# Antibody variants against a GIY-YIG domain-containing protein

The target was a GIY-YIG domain-containing protein from Pseudomonadota.

Target sequence, possibly a single domain: MTTASTEQPWFVYLLLCRSGRIYTGVTPGLDHRMKAHKTGRGALFTKMDPPVRLLAAKPFASKGEALQIERQVKGVGAQHKLTLARIWSEQHPVDQATQDRLALA

Starting antibody Fv, with heavy chain (HC) and light chain (LC) each numbered sequentially: VH: QVQLVQSGAEVKKPGSSVKVSCKASGYTSTFYFTEWVRQAPGQGLEWMGIIFPIFGAADYNQRFKGRVTITADESTSTAYMELSSLRSEDTAVYYCARLSKRGGVLVSLWGQGTLVTVSS VL: DIVMTQTPLSLSVTPGQPASISCRSSQSLLPFDGNVILHWYLQKPGQSPQLLIYELSNRASGVPDRFSGSGSGTDFTLKISRVEAEDVGVYYCMQSLQSPYTFGQGTKLEIK

Computed backbone of the complex, before any changes:
Amino acid sequence: MTTASTEQPWFVYLLLCRSGRIYTGVTPGLDHRMKAHKTGRGALFTKMDPPVRLLAAKPFASKGEALQIERQVKGVGAQHKLTLARIWSEQHPVDQATQDRLALA
Amino acid sequence: QVQLVQSGAEVKKPGSSVKVSCKASGYTSTFYFTEWVRQAPGQGLEWMGIIFPIFGAADYNQRFKGRVTITADESTSTAYMELSSLRSEDTAVYYCARLSKRGGVLVSLWGQGTLVTVSS
Amino acid sequence: DIVMTQTPLSLSVTPGQPASISCRSSQSLLPFDGNVILHWYLQKPGQSPQLLIYELSNRASGVPDRFSGSGSGTDFTLKISRVEAEDVGVYYCMQSLQSPYTFGQGTKLEIK
């Protein structure tokens, strides 16, 4: 029996930040990464412009693929990032506990 | 230099389908999506949907209730819009459009439009 | 769907004079913390539409600075400080905050 593991997907994710800008990142552990962003340990960008909501996350089979997609997403303008995020969130729902890590209200 | 070239005009009967192509000619390295917009004679613009081939994502105006399908072939730089179960009110010019951002400034590209006439 | 309502639907202007087109949305276009996802397009006679203004006030590539966009909440304005002959056509506002993206009805600008 061969197991093809989805326990190690790499996520490309989008965060709405306090200024209204959208941050794109990559992680193998989405919940842990949201906790890190909450406490200001996520990235320099989100330390300077704190995240307020996880917009979406899409799993990919490998780190290399996720990093390639992340680079392409960063080239997309804000309106299309919002549209992409809505599509991804519908296709790839995030469990509610992870979704709520950044919410304070 | 970069142009979006659409397939030619079509005359269709009610109940049939139409598939319009939109090919990028010329070199470009940063097109992330193709949108489709239509314009009935003497009317305004109506958004039909968008495809992001690189991101595996598509979205549609639900007014069409699944009659529209947007696809892309990255190897030929061509997007397609298929509208099924055609009605006379689908008579319109169909446009494809792409936007990209380079150096913080948007570049707007539109196809020439494809007239689809639906008549009995 | 977010309804976009333009006024006037037709505008006739003497060359060199200013013009102003209003667009009202049925819902606020502020998605979160200040980004306004409101755009303006021009369709010149016999041509495909072209982007003029994106995200409220940013001019697209090649758009002269006599075009400006402004507004907030549900009320938005496109201004042309001095109308020129090449400005004739139909102007559309468009929101891309939520699917489906929606356009206003259009404002036809003509030269007197």
């Amino acid at each position: 029996m061969t197991t093809a593991s989805t326990e190690q997907p790499w996520f490309v994710y989008l965060l709405l930040c306090r200024s209204g800008r959208i941050y794109t990142g990559v992680t193998p552990g989405l919940d842990h990464r949201m906790k890190a962003h909450k406490t200001g340990r996520g990235a320099l960008f989100t330390k300077m412009d704190p995240p307020v909501r996880l917009l979406a996350a899409k799993p990919f089979a490998s780190k290399g693929e996720a990093l390639q997609i992340e680079r392409q997403v960063k080239g997309v303008g804000a309106q299309h990032k919002l549209t992409l995020a809505r599509i991804w969130s519908e296709q790839h729902p995030v469990d509610q506990a992870t979704q709520d890590r950044l919410a304070l209200a | 230099q970069v142009q979006l070239v659409q397939s030619g005009a079509e005359v269709k009967k009610p109940g049939s389908s139409v598939k319009v192509s939109c090919k990028a000619s010329g070199y470009t390295s940063t097109f992330y999506f193709t949108e489709w917009v239509r314009q009935a004679p003497g009317q305004g613009l109506e958004w039909m949907g968008i495809i992001f081939p690189i991101f595996g994502a598509a979205d549609y105006n639900q007014r069409f209730k699944g009659r529209v399908t947007i696809t892309a072939d990255e190897s030929t730089s061509t997007a397609y819009m298929e509208l099924s179960s055609l009605r006379s009110e689908d008579t319109a010019v169909y446009y494809c459009a792409r936007l990209s951002k380079r150096g913080g400034v948007l570049v707007s590209l539109w196809g020439q439009g494809t007239l689809v006439t639906v008549s009995s | 769907d977010i309804v976009m309502t333009q006024t006037p639907l037709s505008l006739s202007v003497t060359p060199g004079q200013p013009a102003s087109i209003s667009c009202r949305s049925s819902q606020s276009l502020l998605p979160f913390d200040g980004n306004v996802i409101l755009h303006w397009y021009l369709q010149k006679p016999g041509q495909s539409p072209q982007l003029l203004i994106y995200e409220l006030s940013n001019r697209a590539s090649g758009v002269p600075d006599r075009f400006s966009g402004s507004g907030s909440g549900t009320d938005f304005t496109l201004k042309i400080s001095r109308v020129e002959a090449e400005d004739v056509g139909v102007y559309y506002c468009m929101q891309s905050l939520q699917s489906p993206y929606t356009f206003g009805q259009g404002t036809k600008l003509e030269i007197k």

All structures and effects on binding described here were predicted by computation, not measured.

## The first loop of each chain

In trial 1, serine in place of LC Gly34 ranked better than the starting design. The glycine, in CDR-L1, had made no lasting contact, whereas serine brushed target Ser19 and Gly20. Nearby, LC Phe32 gained packing against target Leu82, suggesting that the small polar side chain helped seat the loop. This variant became the template, the best design so far and the basis for the next replacement.

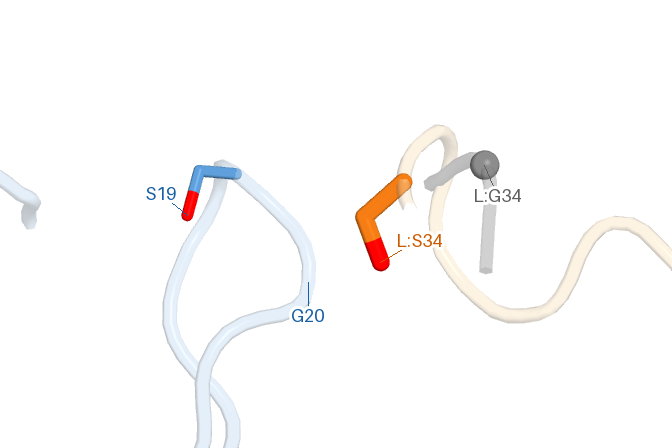
Serine (orange) in place of LC Gly34 (gray), with target Ser19 and Gly20 in blue. Dashes in these pictures mark polar contacts in a single prediction; some don't hold up in repeat predictions, and the text doesn't count them.

Trial 2 put tryptophan in place of HC Tyr32 and ranked about the same as the template. In CDR-H1, tyrosine had rested against target Gln72, Gly75 and Val76, and tryptophan kept only Gly75 and Val76. With contacts elsewhere both gained and lost, the larger ring appeared to offer no net advantage, and tyrosine stayed.

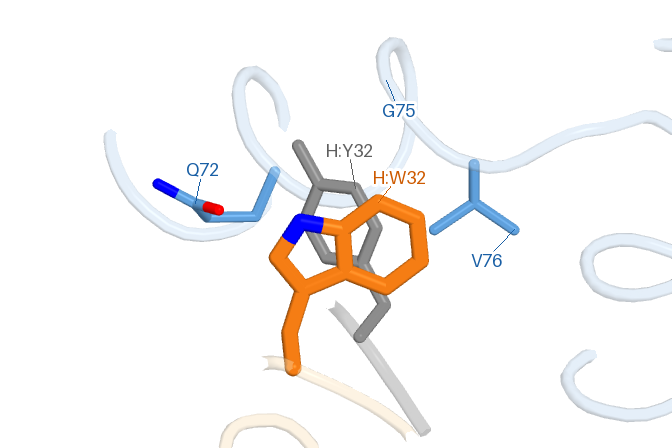
Tryptophan in place of HC Tyr32, with target Gln72, Gly75 and Val76.

With alanine in place of LC Pro31, trial 3 ranked far worse. Proline had made no steady contact, and the variant could not be placed reliably on the target, so contacts did not explain the loss. Alanine may have been too small to support this part of CDR-L1. The template kept proline.

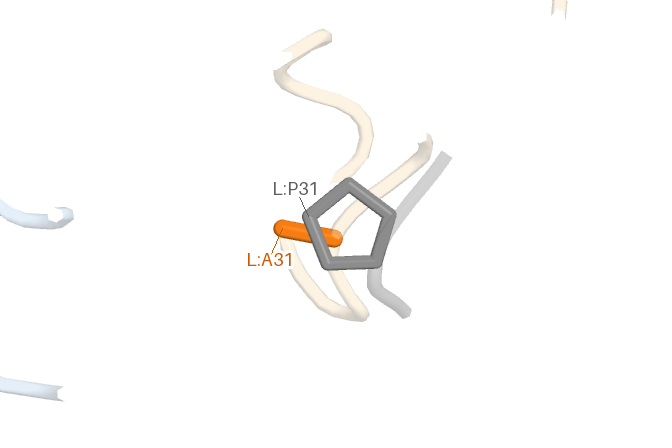
Alanine in place of LC Pro31, overlaid on the template's pose, with no target residue near enough to draw.

Tyrosine in place of HC Glu35 ranked worse in trial 4 and was set aside. The CDR-H1 glutamate had lightly touched target His80, while tyrosine found no stable partner. An acidic group probably suited the surroundings of this histidine better than a bulky neutral ring.

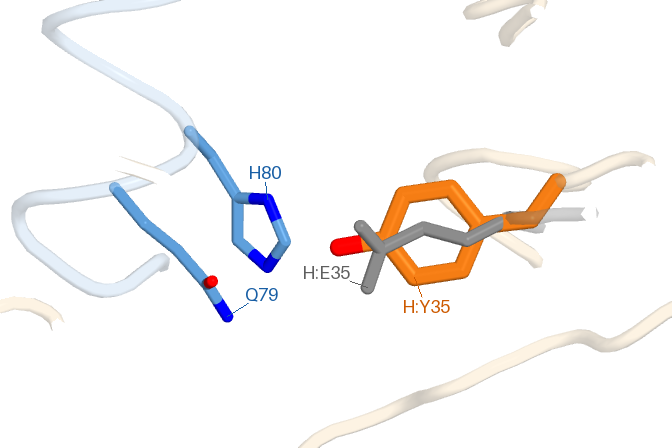
Tyrosine in place of HC Glu35, with target Gln79 and His80.

Trial 5 introduced glycine in place of LC Phe32, and the design ranked better. The ring had lain against target Leu16, Gly20 and Leu82, whereas glycine only skimmed the target loop from Arg18 to Gly20. However, LC Pro31 now met target Gly20, and LC Asp33 formed a hydrogen bond with target Arg18, backbone to backbone. Glycine's small size and flexibility may have let the loops approach, outweighing lost HC contacts with target Val76 and Ile87. The replacement was carried forward.

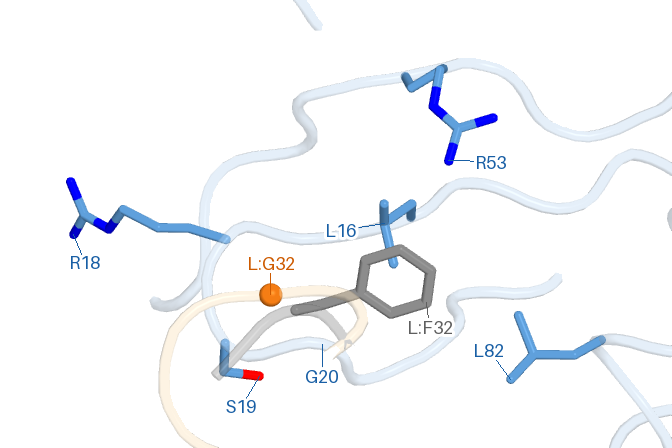
Glycine in place of LC Phe32, with target Leu16, Arg18, Ser19, Gly20 and Leu82.

## Around target Gln79 and His80

In trial 6, phenylalanine in place of LC Ile37 ranked worse. The new CDR-L1 side chain preserved isoleucine's contacts with Gln79 and Leu82 on a target helix and added Ala78. Yet HC Glu35 lost a hydrogen bond to target His80, HC Leu99 lost its packing there, and the backbone bond between LC Asp33 and target Arg18 disappeared. The ring seemed to win extra contact by displacing its neighbors, and isoleucine was retained.

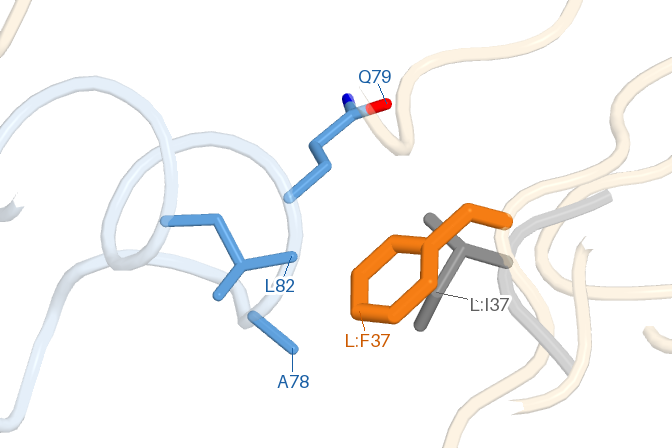
Phenylalanine in place of LC Ile37, with target Ala78, Gln79 and Leu82.

Trial 7 combined phenylalanine in place of HC Leu99 with phenylalanine in place of LC Ile37, and the pair ranked worse. In CDR-H3, leucine had touched target His80, but its replacement held no steady contact. LC Phe37 again reached target Ala78, and the backbone bond to target Arg18 was again lost. This resemblance to trial 6 suggested that the LC ring was a liability, while leaving the HC ring's own effect uncertain. The template was unchanged.

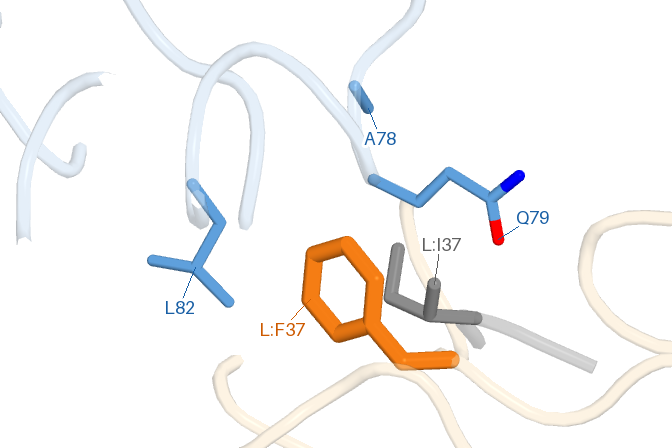
Phenylalanine in place of LC Ile37 in the paired variant, with target Ala78, Gln79 and Leu82.

Isoleucine in place of HC Ala58, together with phenylalanine in place of HC Leu99, ranked better in trial 8. HC position 58, in CDR-H2, only grazed target Ile87 before and after. With LC Ile37 present, HC Phe99 lay against target His80 as leucine had, plausibly a favorable pairing of aromatic rings. CDR-H2 gained packing with target Val76 and Leu84 and a hydrogen bond to target Gln91, although LC His39 and Ser96 lost hydrogen bonds to target Gln79. Both replacements entered the template, and neither could be credited alone.

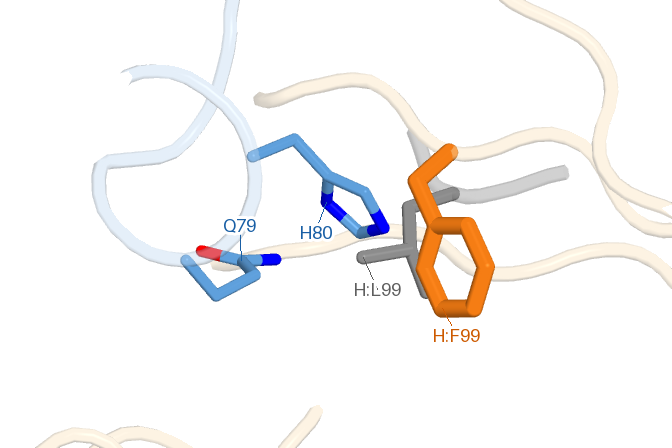
Phenylalanine in place of HC Leu99, with target Gln79 and His80.

## Along the target helix

Trial 9 used phenylalanine in place of both HC Gly56 and HC Asp59, with essentially no change in rank. HC position 56 kept its hydrogen bond to target Gln91, which came from the backbone and needed no particular side chain. HC position 59 exchanged a salt bridge with target Arg86 for packing against it, stayed on Ile87 and left Thr83. New contacts, including hydrogen bonds from LC Ser99 to the helix, may have offset the losses. Neither replacement was kept.

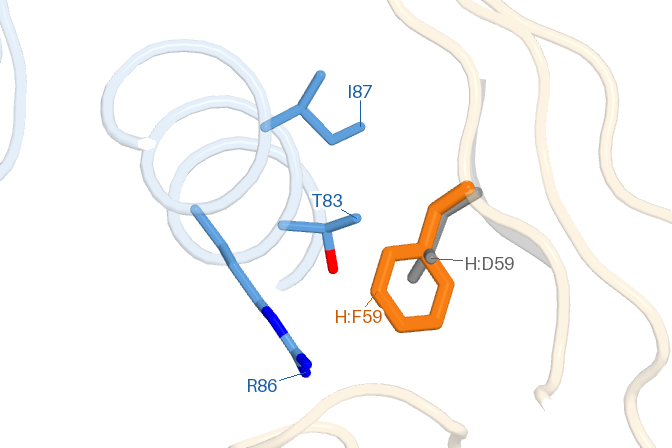
Phenylalanine in place of HC Asp59, with target Thr83, Arg86 and Ile87.

Threonine in place of HC Leu106 ranked about level with the template in trial 10. The CDR-H3 leucine had scarcely reached target Gln79, and threonine made no persistent contact, so there was apparently little to lose. Leucine remained.

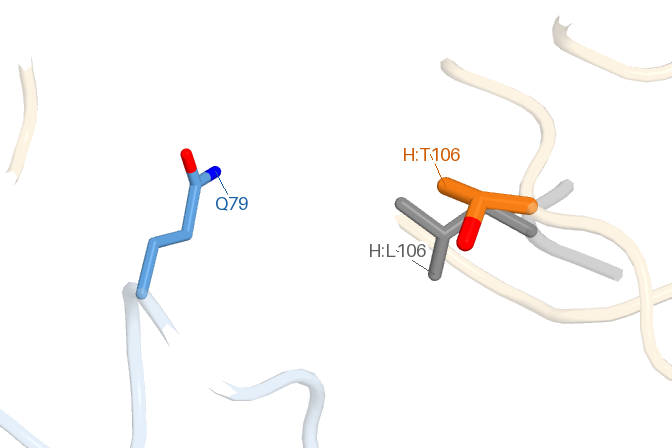
Threonine in place of HC Leu106, with target Gln79.

## The LC loops

In trial 11, threonine in place of LC Gly32 and isoleucine in place of LC Tyr101 together ranked far worse. Threonine pressed against target Ser19, which glycine had only brushed, and LC Asp33 lost its backbone bonds to target Arg18 and Ser19. In CDR-L3, tyrosine had contacted target His80 and hydrogen-bonded to Thr83, whereas isoleucine, lacking both ring and hydroxyl, merely grazed Thr83. Either replacement or both could have caused the decline, and both were discarded.

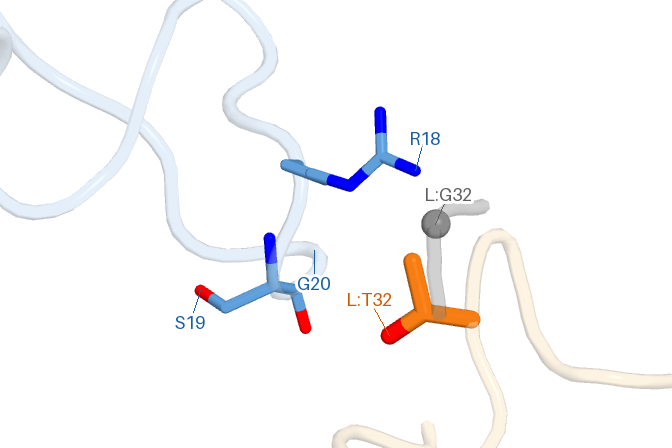
Threonine in place of LC Gly32, with target Arg18, Ser19 and Gly20.

Trial 12, with leucine in place of LC Pro31, ranked better. Proline had rested only on target Gly20, while leucine also reached target Leu16 and Leu82, the nonpolar patch once covered by LC Phe32. Covering it from position 31 probably restored hydrophobic packing without crowding the target loop. Elsewhere, HC Lys101 gained a backbone bond to target Gly75, while HC Tyr32 left target Gly75 and Val76 and LC Asp33 lost its bond to target Ser19. Leucine joined the template.

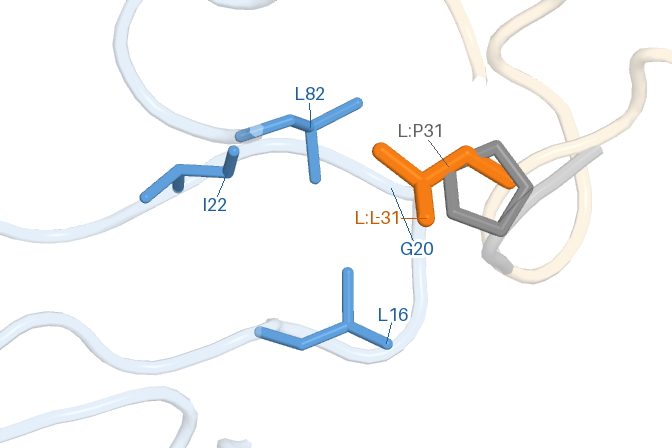
Leucine in place of LC Pro31, with target Leu16, Gly20, Ile22 and Leu82.

## CDR-H1 and CDR-H2

Threonine in place of HC Glu35 ranked worse in trial 13. In this template glutamate hydrogen-bonded to target His80, but threonine, presumably too short to span the gap, made no lasting contact. Glutamate stayed.

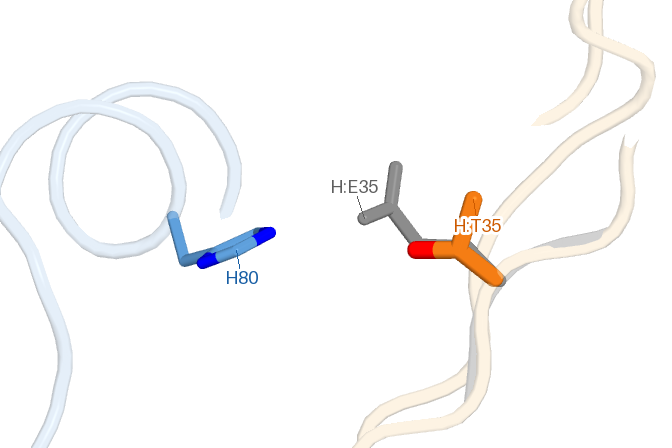
Threonine in place of HC Glu35, with target His80.

Trial 14 put histidine in place of HC Glu35 and ranked worse. Histidine preserved a hydrogen bond to target His80, though the backbone bond between HC Lys101 and target Gly75 was lost. Since tyrosine, threonine and histidine had all fallen short, glutamate's charge or geometry probably mattered beyond the hydrogen bond itself. It was again retained.

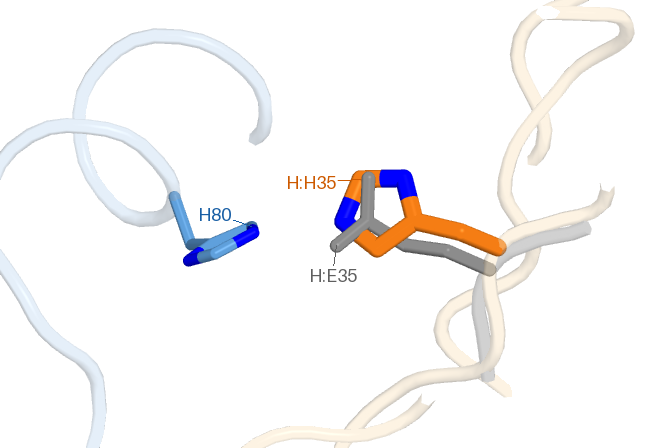
Histidine in place of HC Glu35, with target His80.

With alanine in place of HC Phe33, trial 15 ranked much like the template. The ring's contact with target His80 vanished, and alanine made none of its own. Neighboring HC Tyr32 shifted from target Gln72 to Gly75, Val76 and the backbone of Gly77, which may have compensated. The replacement was not adopted.

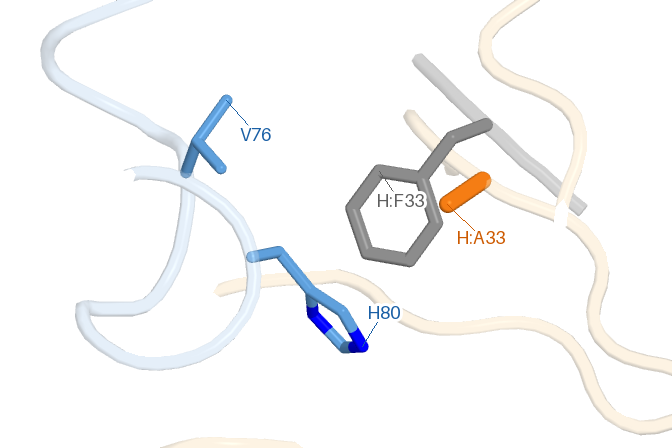
Alanine in place of HC Phe33, with target Val76 and His80.

Trial 16 paired threonine in place of HC Ile58 with asparagine in place of HC Asp59, and the variant ranked worse. HC position 58 still only grazed target Ile87. Neutral asparagine lay against target Thr83 and Ile87 but could not keep aspartate's salt bridge to Arg86, and bonds to target Gln91 and Gly75 also disappeared. Losing the charge without the aromatic packing of trial 9 may have been costly, but the replacements were not tested separately. Neither was kept.

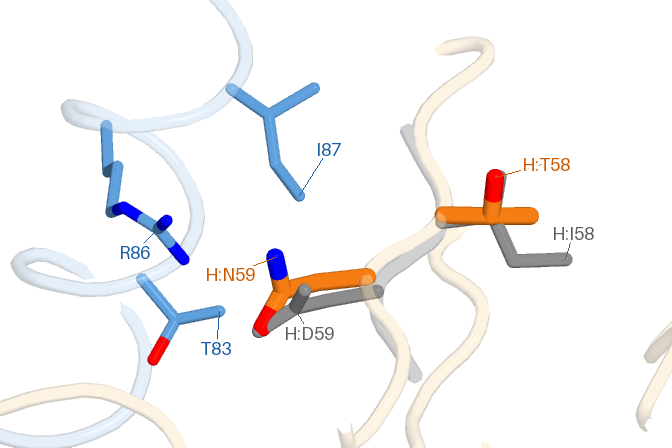
Threonine in place of HC Ile58 and asparagine in place of HC Asp59, with target Thr83, Arg86 and Ile87.

## The whole interface

The best design was the template from trial 12, which ranked far better than the start and had a confidently predicted interface. It carried LC Leu31, Gly32 and Ser34 with HC Ile58 and Phe99.

Final sequence: VH: QVQLVQSGAEVKKPGSSVKVSCKASGYTSTFYFTEWVRQAPGQGLEWMGIIFPIFGAIDYNQRFKGRVTITADESTSTAYMELSSLRSEDTAVYYCARFSKRGGVLVSLWGQGTLVTVSS VL: DIVMTQTPLSLSVTPGQPASISCRSSQSLLLGDSNVILHWYLQKPGQSPQLLIYELSNRASGVPDRFSGSGSGTDFTLKISRVEAEDVGVYYCMQSLQSPYTFGQGTKLEIK

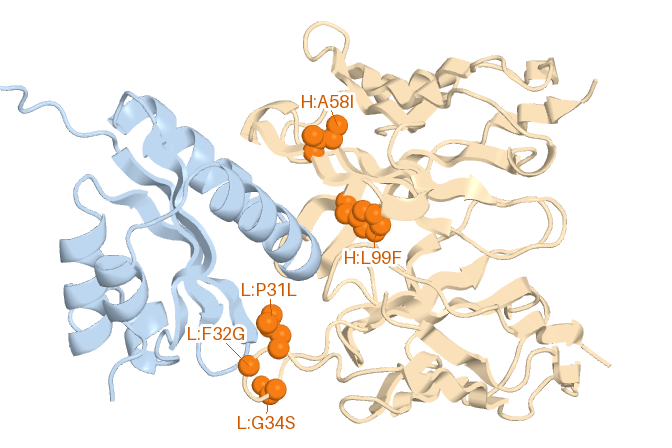
The final complex, with the target pale blue, the antibody pale orange and side chains that differ from the start as orange spheres.

At the target loop from Arg18 to Gly20, the predictions favored backbone hydrogen bonds from LC positions 33 to 35, with glycine at LC 32 and a small serine at LC 34. A hydrophobic leucine at LC 31 covered target Leu16 and Leu82. Around target His80, they favored glutamate at HC 35, and phenylalanine at HC 99 when paired with isoleucine at HC 58. The side chains of HC Phe33 and Leu106 appeared to matter less.

Much of the remaining modelled interface rested on residues never replaced singly. Aromatic HC Phe52 lay against target His80, Thr83 and Leu84, and HC Phe55 against a largely nonpolar surface including target Ile69, Val73, Val76 and Trp88. Acidic HC Asp59 paired with target Arg86, while LC Ser96 and Tyr101 hydrogen-bonded to target Gln79 and Thr83, respectively.

The predictions disfavored alanine at LC 31, a bulky ring at LC 32 or 37, and every tested replacement of HC Glu35. They also disfavored LC Thr32 combined with Ile101, and HC Thr58 combined with Asn59. Overall, they favored a binder that covered the target's nonpolar patches, offered His80 an acidic partner and left room for the backbones to meet.